Biochemist: The target is an HTH cro/C1-type domain-containing protein from Flavobacteriales: MFTQEEIKGFKDELPLKGIQMIKSRTGISRPTIYKFLEGEEIRLHLAEKIWKEGWLIIQEMKEKRAELKRHAEEVLNKEY

The starting binder is a nanobody: QVQLVESGGGLVRTGGSLRLSCAASGSGVNTKIVKWYRQAPGLQREWIATILGPGATIYASSVEGRFTGSRENEETVYLYLNNLEPEDTAVYYCEVWSDSDETFYWGQGTQVTVSS

The predicted pose of the binder on its target:
């Protein structure tokens, strides 16, 4: 069972294409993913997959953002 | 300013258990995802667990079934190390995100030593 506050935090962290990425990685339908995000009950096994994969996506995007920021700083420093 | 401290390490015998703590605070600290790594002498840093929000933790195969992550609160996360083996000897680090700095931080680490 996930609280409304937990689901809100999850939604706030997901990137723009997050729902499509969850669908692609899990095979779970968009309607089921939307039900989860709205706090509606879905089968527990599906909810756990959406939750786990969504947080993995969030982690990956943060790692990419940090890497891109570091690389941009290196390029700018060399151009000077 | 991010403050991040790992603790709970020590010397234990093979088969022993330890509880590691990751305490993180400061402006922009985001503990919704906390990662645990370890580094043994002369080796590369190894990812061992990711604690994903409330209710989910993902483990490296080398520690799955023996290590358990949990969240105490918004500032503190635990990693329970069970059935420890000499190969688990390492400095253990946690890693957290800063929304303000848009980068990851980790602490000084906590030493775990497993004797035969």
């Amino acid at each position: 069972m996930f609280t409304q506050e937990e689901i809100k935090g999850f939604k706030d962290e997901l990137p723009l294409k997050g729902i499509q990425m969850i669908k692609s990685r899990t095979g779970i339908s968009r309607p089921t993913i939307y039900k989860f995000l709205e706090g509606e009950e879905i089968r527990l096994h599906l909810a756990e997959k959406i939750w786990k994969e969504g947080w993995l996506i969030i982690q990956e995007m943060k790692e990419k953002r940090a890497e891109l920021k570091r690389h941009a700083e290196e390029v700018l420093n060399k151009e000077y | 300013q991010v403050q991040l401290v790992e603790s709970g390490g020590g010397l234990v015998r093979t088969g022993g258990s330890l509880r590691l703590s990751c305490a993180a605070s400061g402006s922009g600290v985001n503990t919704k995802i906390v990662k645990w790594y370890r580094q043994a002498p002369g080796l590369q840093r190894e990812w061992i667990a990711t604690i994903l929000g409330p209710g989910a933790t993902i483990y490296a195969s080398s520690v799955e079934g023996r290590f358990t992550g949990s969240r105490e609160n918004e500032e503190t996360v635990y990693l329970y190390l069970n059935n420890l083996e000499p190969e688990d000897t390492a400095v253990y680090y946690c890693e957290v995100w800063s929304d303000s700095d848009e980068t990851f931080y980790w602490g000084q680490g906590t030493q775990v030593t497993v004797s035969s």

Where do they meet?

Structural biologist: Mostly along a helical face of the target, running from the aromatic W51 and W55 through Q59 to the charged K62, E63 and K69. The binder's CDR2 loop sits at the aromatic end, CDR1 near the middle and CDR3 at the charged end. Numbering is sequential along each chain, without an antibody scheme. Every structure and binding effect we discuss is a computed estimate, not a measurement.

Biochemist: After K35W in CDR1 and E102F in CDR3, how well does the nanobody bind?

Structural biologist: Probably less well than before. Binder K35 forms a salt bridge with target E63, and binder E102 rests against target R65. The mutations put bulky, uncharged rings beside charged partners, which may be a poor match. This candidate has no reliable pose, so its contacts are unknown. The starting design remains the parent sequence, meaning the best so far, on which each candidate is built.

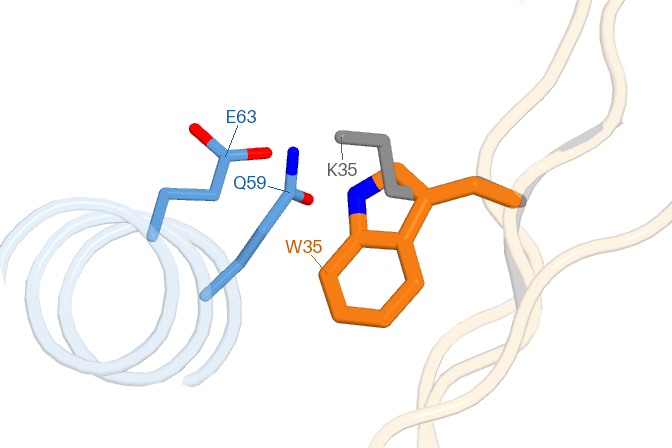
Binder mutation K35W is shown near target Q59 and E63, with the old side chain gray, the new one orange and target residues blue. Dashes in these pictures mark polar contacts in a single prediction; the description keeps to bonds found in a majority of the models.

Biochemist: So if I introduce I33S in CDR1 and D99R in CDR3, does binding go down?

Structural biologist: Yes, it is predicted to drop. Binder I33 lies against target W55, I58 and Q59, while binder D99 pairs with target K62, though it also sits near the like-charged target E13. The new pose is uncertain, but serine presumably gives up hydrophobic contact, and arginine could repel that lysine.

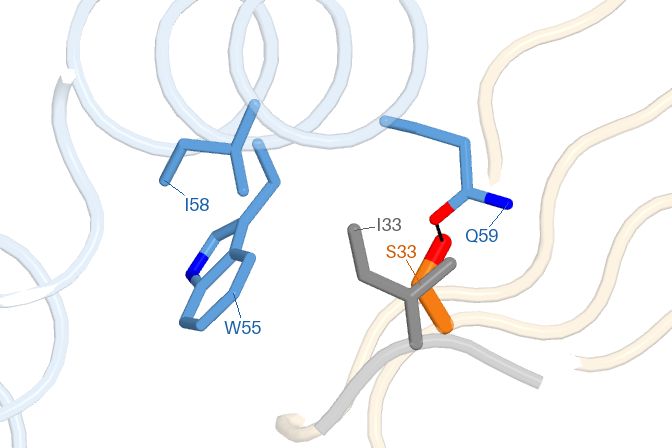
Binder mutation I33S is shown with target W55, I58 and Q59.

Biochemist: Estimate whether T57V in CDR2 with F104Y in CDR3 improves, impairs or maintains binding.

Structural biologist: It likely improves it. Binder F104 touches target K62, E63 and A66. Tyrosine keeps a ring against E63, adds a hydroxyl, and hydrogen-bonds to target Q59 and E63. Binder position 57 goes from no steady contact to grazing target K52. Elsewhere, binder E102 gains a salt bridge to target K69, while binder N30 and K32 let go of target E13. The tyrosine's polar contacts are a plausible explanation, but the mutations arrive together, and both enter the parent sequence.

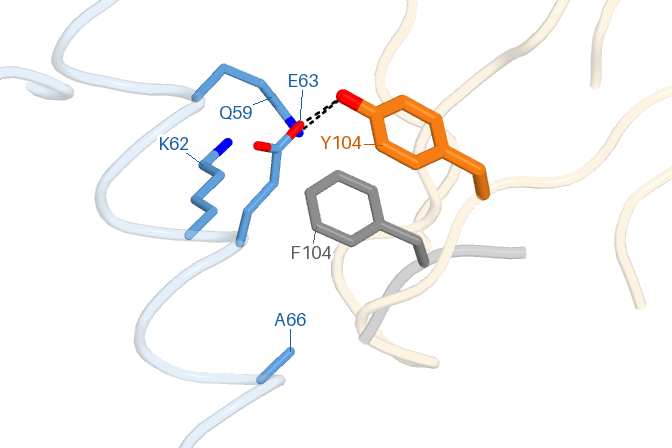
Binder mutation F104Y is shown with target Q59, K62, E63 and A66.

Biochemist: Choose one label for L52I in CDR2 with Y104L: beneficial, detrimental or neutral.

Structural biologist: Strongly detrimental, by prediction. Binder L52 sits on target K52, W55 and L56, and isoleucine moves its branch closer to the backbone. Leucine at 104 cannot make tyrosine's hydrogen bonds. The candidate cannot be placed with confidence, and I can't divide the blame.

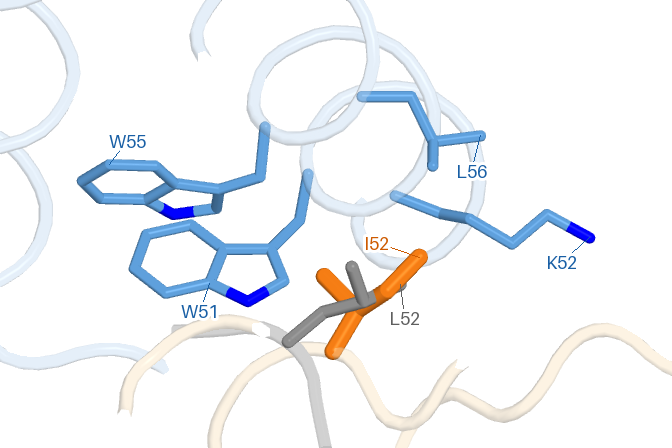
Binder mutation L52I is shown with target W51, K52, W55 and L56.

Biochemist: What is your verdict on W97K and D99W, both in CDR3: a help, a hindrance or neither?

Structural biologist: A predicted hindrance. Binder W97 spreads across target Q59, K62 and E63, and binder D99 pairs with that same lysine. No dependable pose emerges, but I infer that a tryptophan at 99 does not make up for removing both the broad ring at 97 and the negative charge.

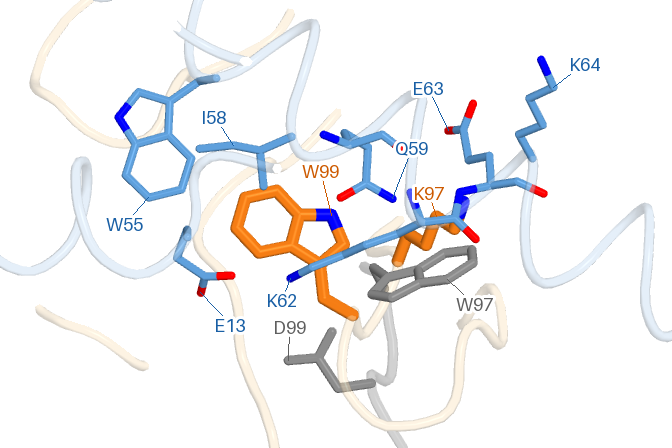
Binder mutations W97K and D99W are shown with target residues including E13, Q59, K62 and E63.

Biochemist: How well does it bind after W97L and Y104F?

Structural biologist: Probably far less well. Both binder residues meet the target around Q59 and E63. Leucine offers less surface than tryptophan, and phenylalanine lacks tyrosine's hydroxyl, so CDR3 may lose packing and hydrogen bonding together. There is no trustworthy pose to confirm that.

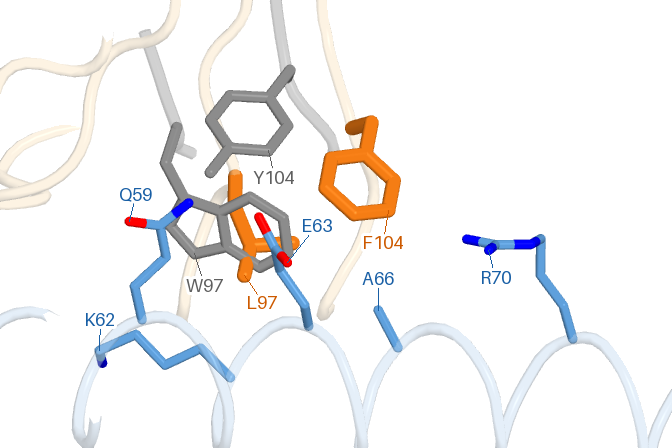
Binder mutations W97L and Y104F are shown with target Q59, K62, E63, A66 and R70.

Biochemist: If I introduce G53H, G55I and A56P in CDR2, does binding go down?

Structural biologist: No, it is predicted to go up. Binder G55 has no steady contact, whereas isoleucine there reaches target W51, K52, W55 and L56. Binder H53 loses the glycine's faint contact with the target tryptophans, and binder P56 loses the alanine's contact with target K52. Covering the hydrophobic patch plausibly helps, and proline may stiffen the loop, though neither effect is isolated. All three mutations join the parent sequence.

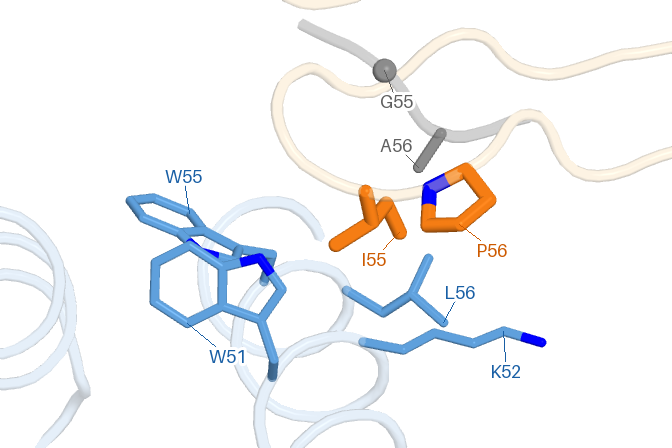
Binder mutations G55I and A56P are shown with target W51, K52, W55 and L56.

Biochemist: Would you estimate that I55G with Y104F improves, impairs or maintains binding?

Structural biologist: It likely impairs it severely. These reversions remove the side chain covering the patch around target W51 and W55, along with the hydroxyl facing target Q59 and E63. The pose becomes uncertain, perhaps because separate parts of the interface are undermined at once.

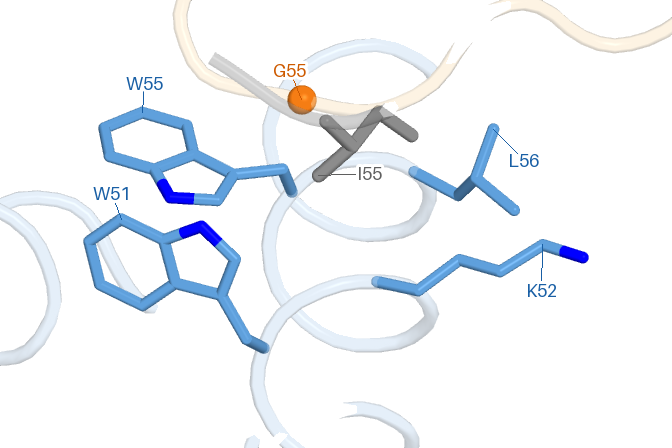
Binder mutation I55G is shown with target W51, K52, W55 and L56.

Biochemist: Is L52I with P54L, both in CDR2, beneficial, detrimental or neutral?

Structural biologist: Strongly beneficial, by prediction. Binder P54 touches target W51 and W55, while the longer leucine reaches target F2 and E6 as well as W51. Binder I52 keeps target W55 and L56 and trades Q59 for K52. The pose shifts: binder K32 and I33 settle against target W55, and binder H53 gains a backbone hydrogen bond with target W51. In exchange, binder K35 loses its salt bridge, and binder I55 leaves target W55 and L56.

The loop seems to fit the aromatic end better this way, and both mutations enter the parent sequence. L52I also appears in the earlier setback with Y104L, so a losing pair need not condemn each member.

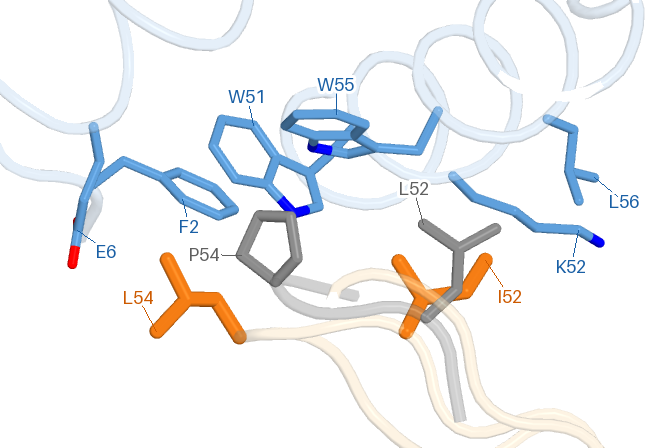
Binder mutations L52I and P54L are shown with target F2, E6, W51, K52, W55 and L56.

Biochemist: Could you give me your verdict on I33F, P56L and D99S: help, hindrance or neither?

Structural biologist: A major hindrance is expected. Binder I33 now fits against target W55, L56 and Q59, binder P56 touches target E48, and binder D99 pairs with target K62. Phenylalanine may crowd its site, leucine may loosen the loop, and serine has no charge to offer. Without a credible pose, these remain guesses.

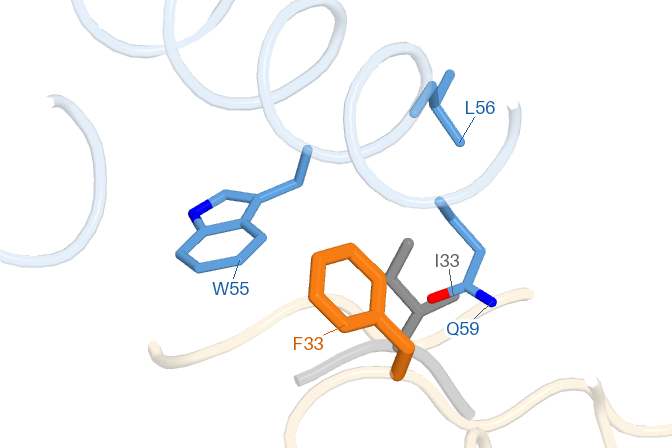
Binder mutation I33F is shown with target W55, L56 and Q59.

Biochemist: After I33M and Y104L, how well does it bind?

Structural biologist: Probably less well than the parent sequence. Methionine keeps isoleucine's target partners, W55, L56 and Q59. Leucine still touches target E63, but the hydrogen bonds to Q59 and E63 disappear, and binder E95 comes close to target E63, acid against acid. Those polar changes could explain the loss, although methionine's flexibility may cost something too.

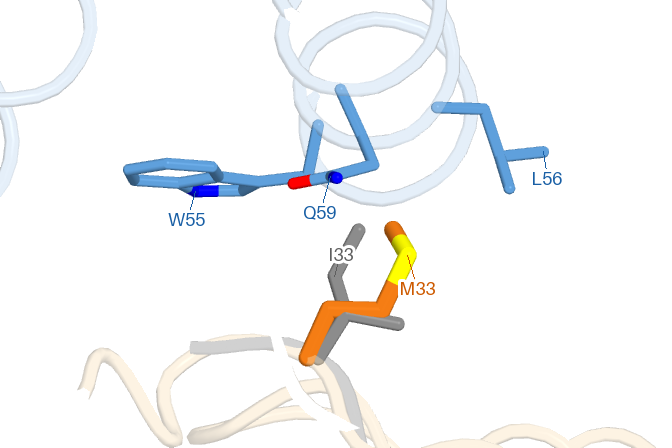
Binder mutation I33M is shown with target W55, L56 and Q59.

Biochemist: So if I introduce L54F and I55L, does binding go down?

Structural biologist: Yes, it drops in the prediction. Binder F54 meets target F2, E6 and W51, just as leucine does. Binder L55 keeps target E48, W51 and K52 but loses isoleucine's contact with F2. Binder H53 gains contacts with the target tryptophans, so I suspect that exact shape matters more here than simply adding contact.

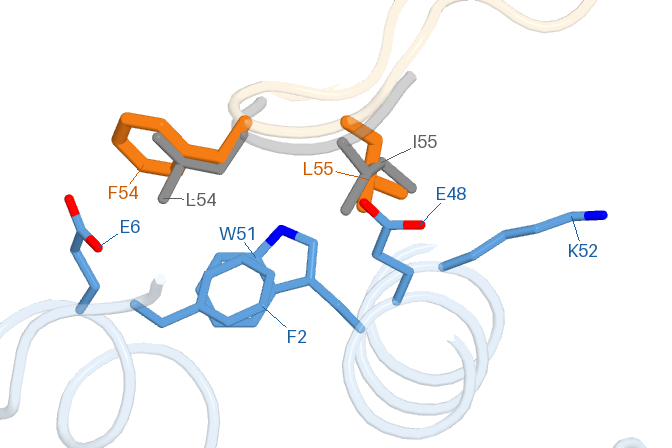
Binder mutations L54F and I55L are shown with target F2, E6, E48, W51 and K52.

Biochemist: Estimate whether I52F with Y104W improves, impairs or maintains binding.

Structural biologist: It likely impairs it greatly. Binder F52 stays on target W55 and L56 but swaps K52 for Q59. Binder W104 lies against target K62 and E63 without tyrosine's hydrogen bonds. The nanobody shifts, regaining CDR1 links to target E13 and E63, while binder I55 loses target F2 and E48, and binder P56 also leaves E48. The larger rings may push CDR2 out of its seat.

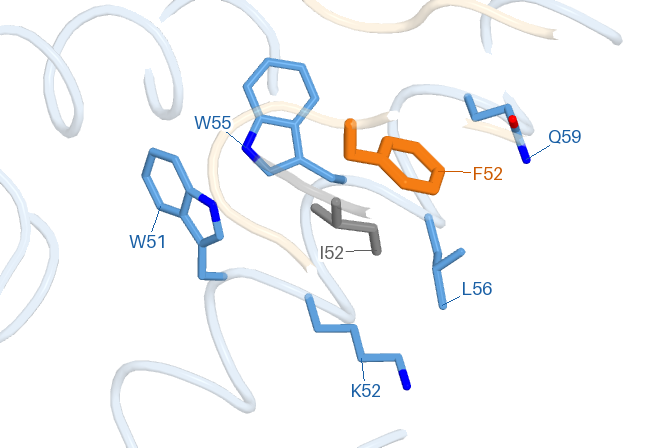
Binder mutation I52F is shown with target W51, K52, W55, L56 and Q59.

Biochemist: Choose a label for L54Y, I55D and E102R: beneficial, detrimental or neutral.

Structural biologist: Predicted to be highly detrimental. Aspartate puts a negative charge where binder I55 meets target F2, W51, K52 and the acidic E48. Binder E102 has a salt bridge to target K69 and a backbone hydrogen bond with target R70, so arginine would face positive neighbours. Either mismatch could matter, as could the bulkier ring at 54, but the pose is too uncertain to tell.

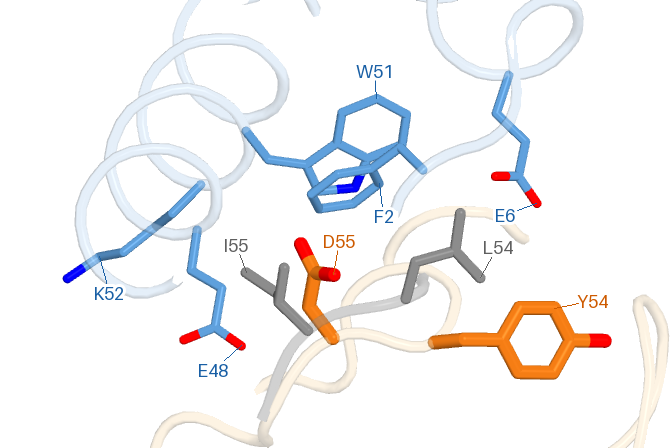
Binder mutations L54Y and I55D are shown with target F2, E6, E48, W51 and K52.

Biochemist: Is I55G with P56L a help, a hindrance or neither?

Structural biologist: Probably a hindrance. Glycine gives up isoleucine's contacts with target F2, E48, W51 and K52. Leucine at 56 partly fills in, extending from target E48 to W51 and K52, and binder K35 regains its salt bridge. Neither mutated residue reaches target F2, which may be why the compensation falls short.

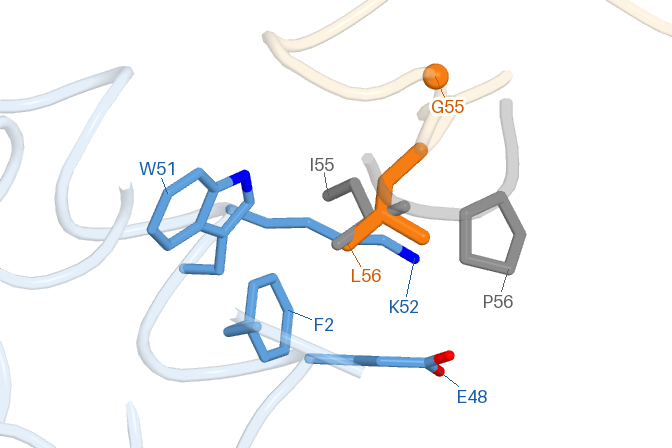
Binder mutations I55G and P56L are shown with target F2, E48, W51 and K52.

Biochemist: After K32F in CDR1, I58F in CDR2 and Y104S, how well does it bind?

Structural biologist: Probably about as well as before. Binder F32 adds target W51 to the lysine's contact with W55, and binder position 58 stays against target K52. Serine only brushes target E63, losing tyrosine's hydrogen bonds, and binder E95 approaches that acid. The added aromatic packing may offset those costs, so the tyrosine does not look indispensable. The parent sequence stays as it is.

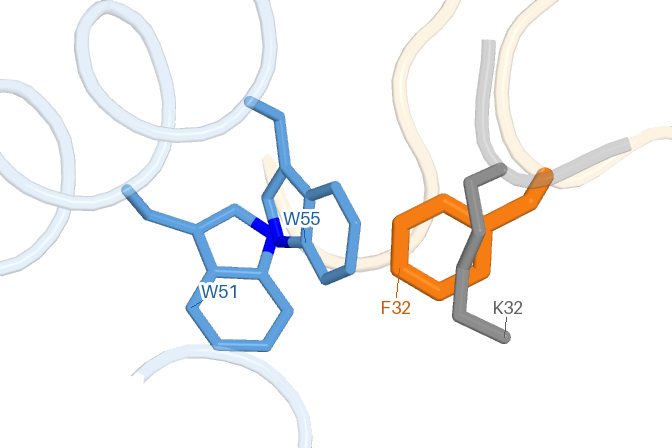
Binder mutation K32F is shown with target W51 and W55.

Biochemist: If I introduce N30H in CDR1 with D99G, does binding go down?

Structural biologist: Yes, a steep drop is predicted. Binder N30 only skims target K62, whereas binder D99 forms a salt bridge with it. Glycine removes that charge and may make CDR3 floppier. No convincing pose is available, and the histidine could contribute too.

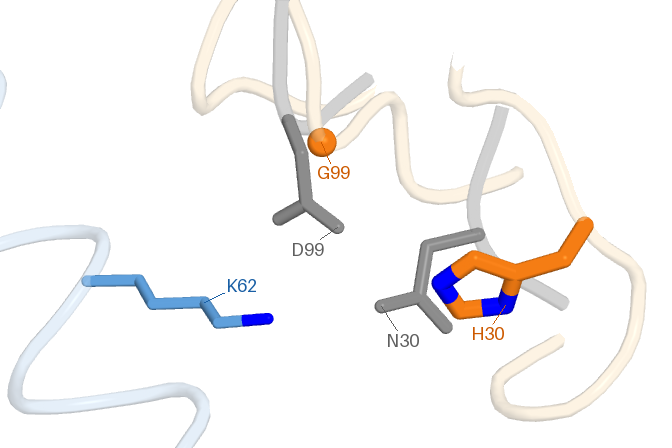
Binder mutations N30H and D99G are shown with target K62.

Biochemist: What is your estimate for N30Q with I33V: improved, impaired or maintained binding?

Structural biologist: Likely impaired. Binder Q30 has no lasting contact, and the shorter valine keeps target Q59 but loses W55 and L56. The pose moves, and binder K32 and I52 also leave target W55. Binder L54 picks up that tryptophan and binder K35 pairs with target E63 again, but apparently that does not replace the central packing.

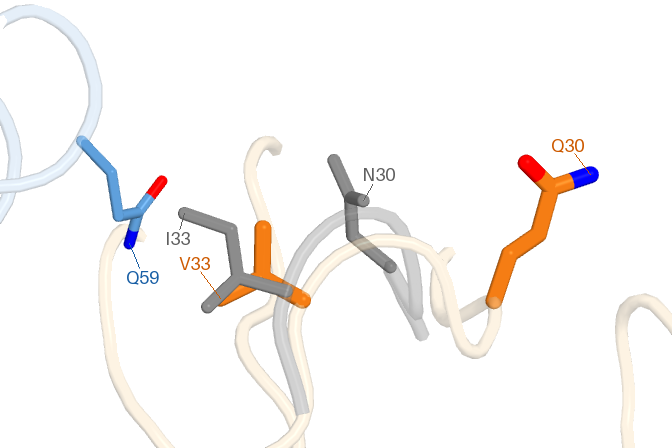
Binder mutations N30Q and I33V are shown with target Q59.

Biochemist: Which label fits K32Y with L54Y: beneficial, detrimental or neutral?

Structural biologist: Detrimental, according to the prediction. Binder Y32 touches target W51 as well as W55. Binder Y54 keeps leucine's target partners, F2, E6 and W51, and adds a hydrogen bond to E6. These contacts do not explain the loss.

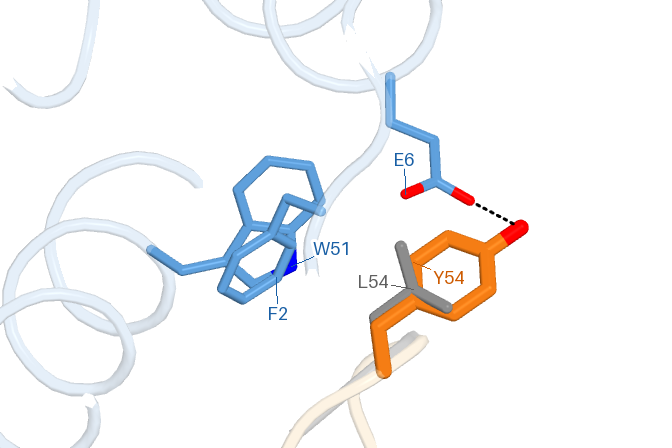
Binder mutation L54Y is shown with target F2, E6 and W51.

Biochemist: Which design comes out best overall?

Structural biologist: The one carrying L52I, G53H, P54L, G55I, A56P, T57V and F104Y. It is predicted to bind far better than the starting nanobody, with a confidently modelled interface. Its sequence is: QVQLVESGGGLVRTGGSLRLSCAASGSGVNTKIVKWYRQAPGLQREWIATIIHLIPVIYASSVEGRFTGSRENEETVYLYLNNLEPEDTAVYYCEVWSDSDETYYWGQGTQVTVSS

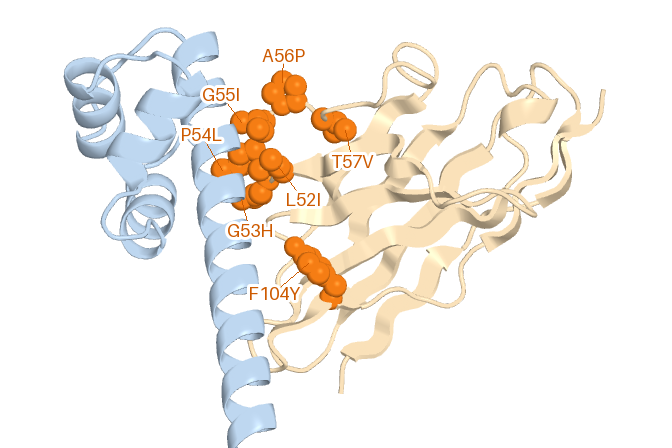
The whole final complex is shown with the target pale blue, the binder pale orange and the side chains that differ from the start as orange spheres.

Biochemist: So what does this target want from a binder?

Structural biologist: At the aromatic end, the predictions favor branched aliphatic side chains. Binder L54 and I55 cover target F2 and W51, while binder I33 and I52 cover target W55 and L56. Binder K32, P56 and I58 pack around them, and binder H53 contributes a backbone hydrogen bond.

At the charged end, they favor rings lying along the target's long polar side chains, with acids facing its lysines. Binder W97 spans target Q59, K62, E63 and A66, binder Y104 hydrogen-bonds to target Q59 and E63, and binder D99 and E102 pair with target K62 and K69, respectively.

They disfavor candidates with aromatic rings at binder positions 33, 52 or 54, a smaller residue at 33, glycine or aspartate at 55, or replacements for W97, D99 or E102. Losing Y104 is tolerated only in the candidate that also carries K32F and I58F. Because every candidate combines mutations, each single-position preference is an inference, but together they point to snug hydrophobic packing at one end of the site and matched charges and hydrogen bonds at the other.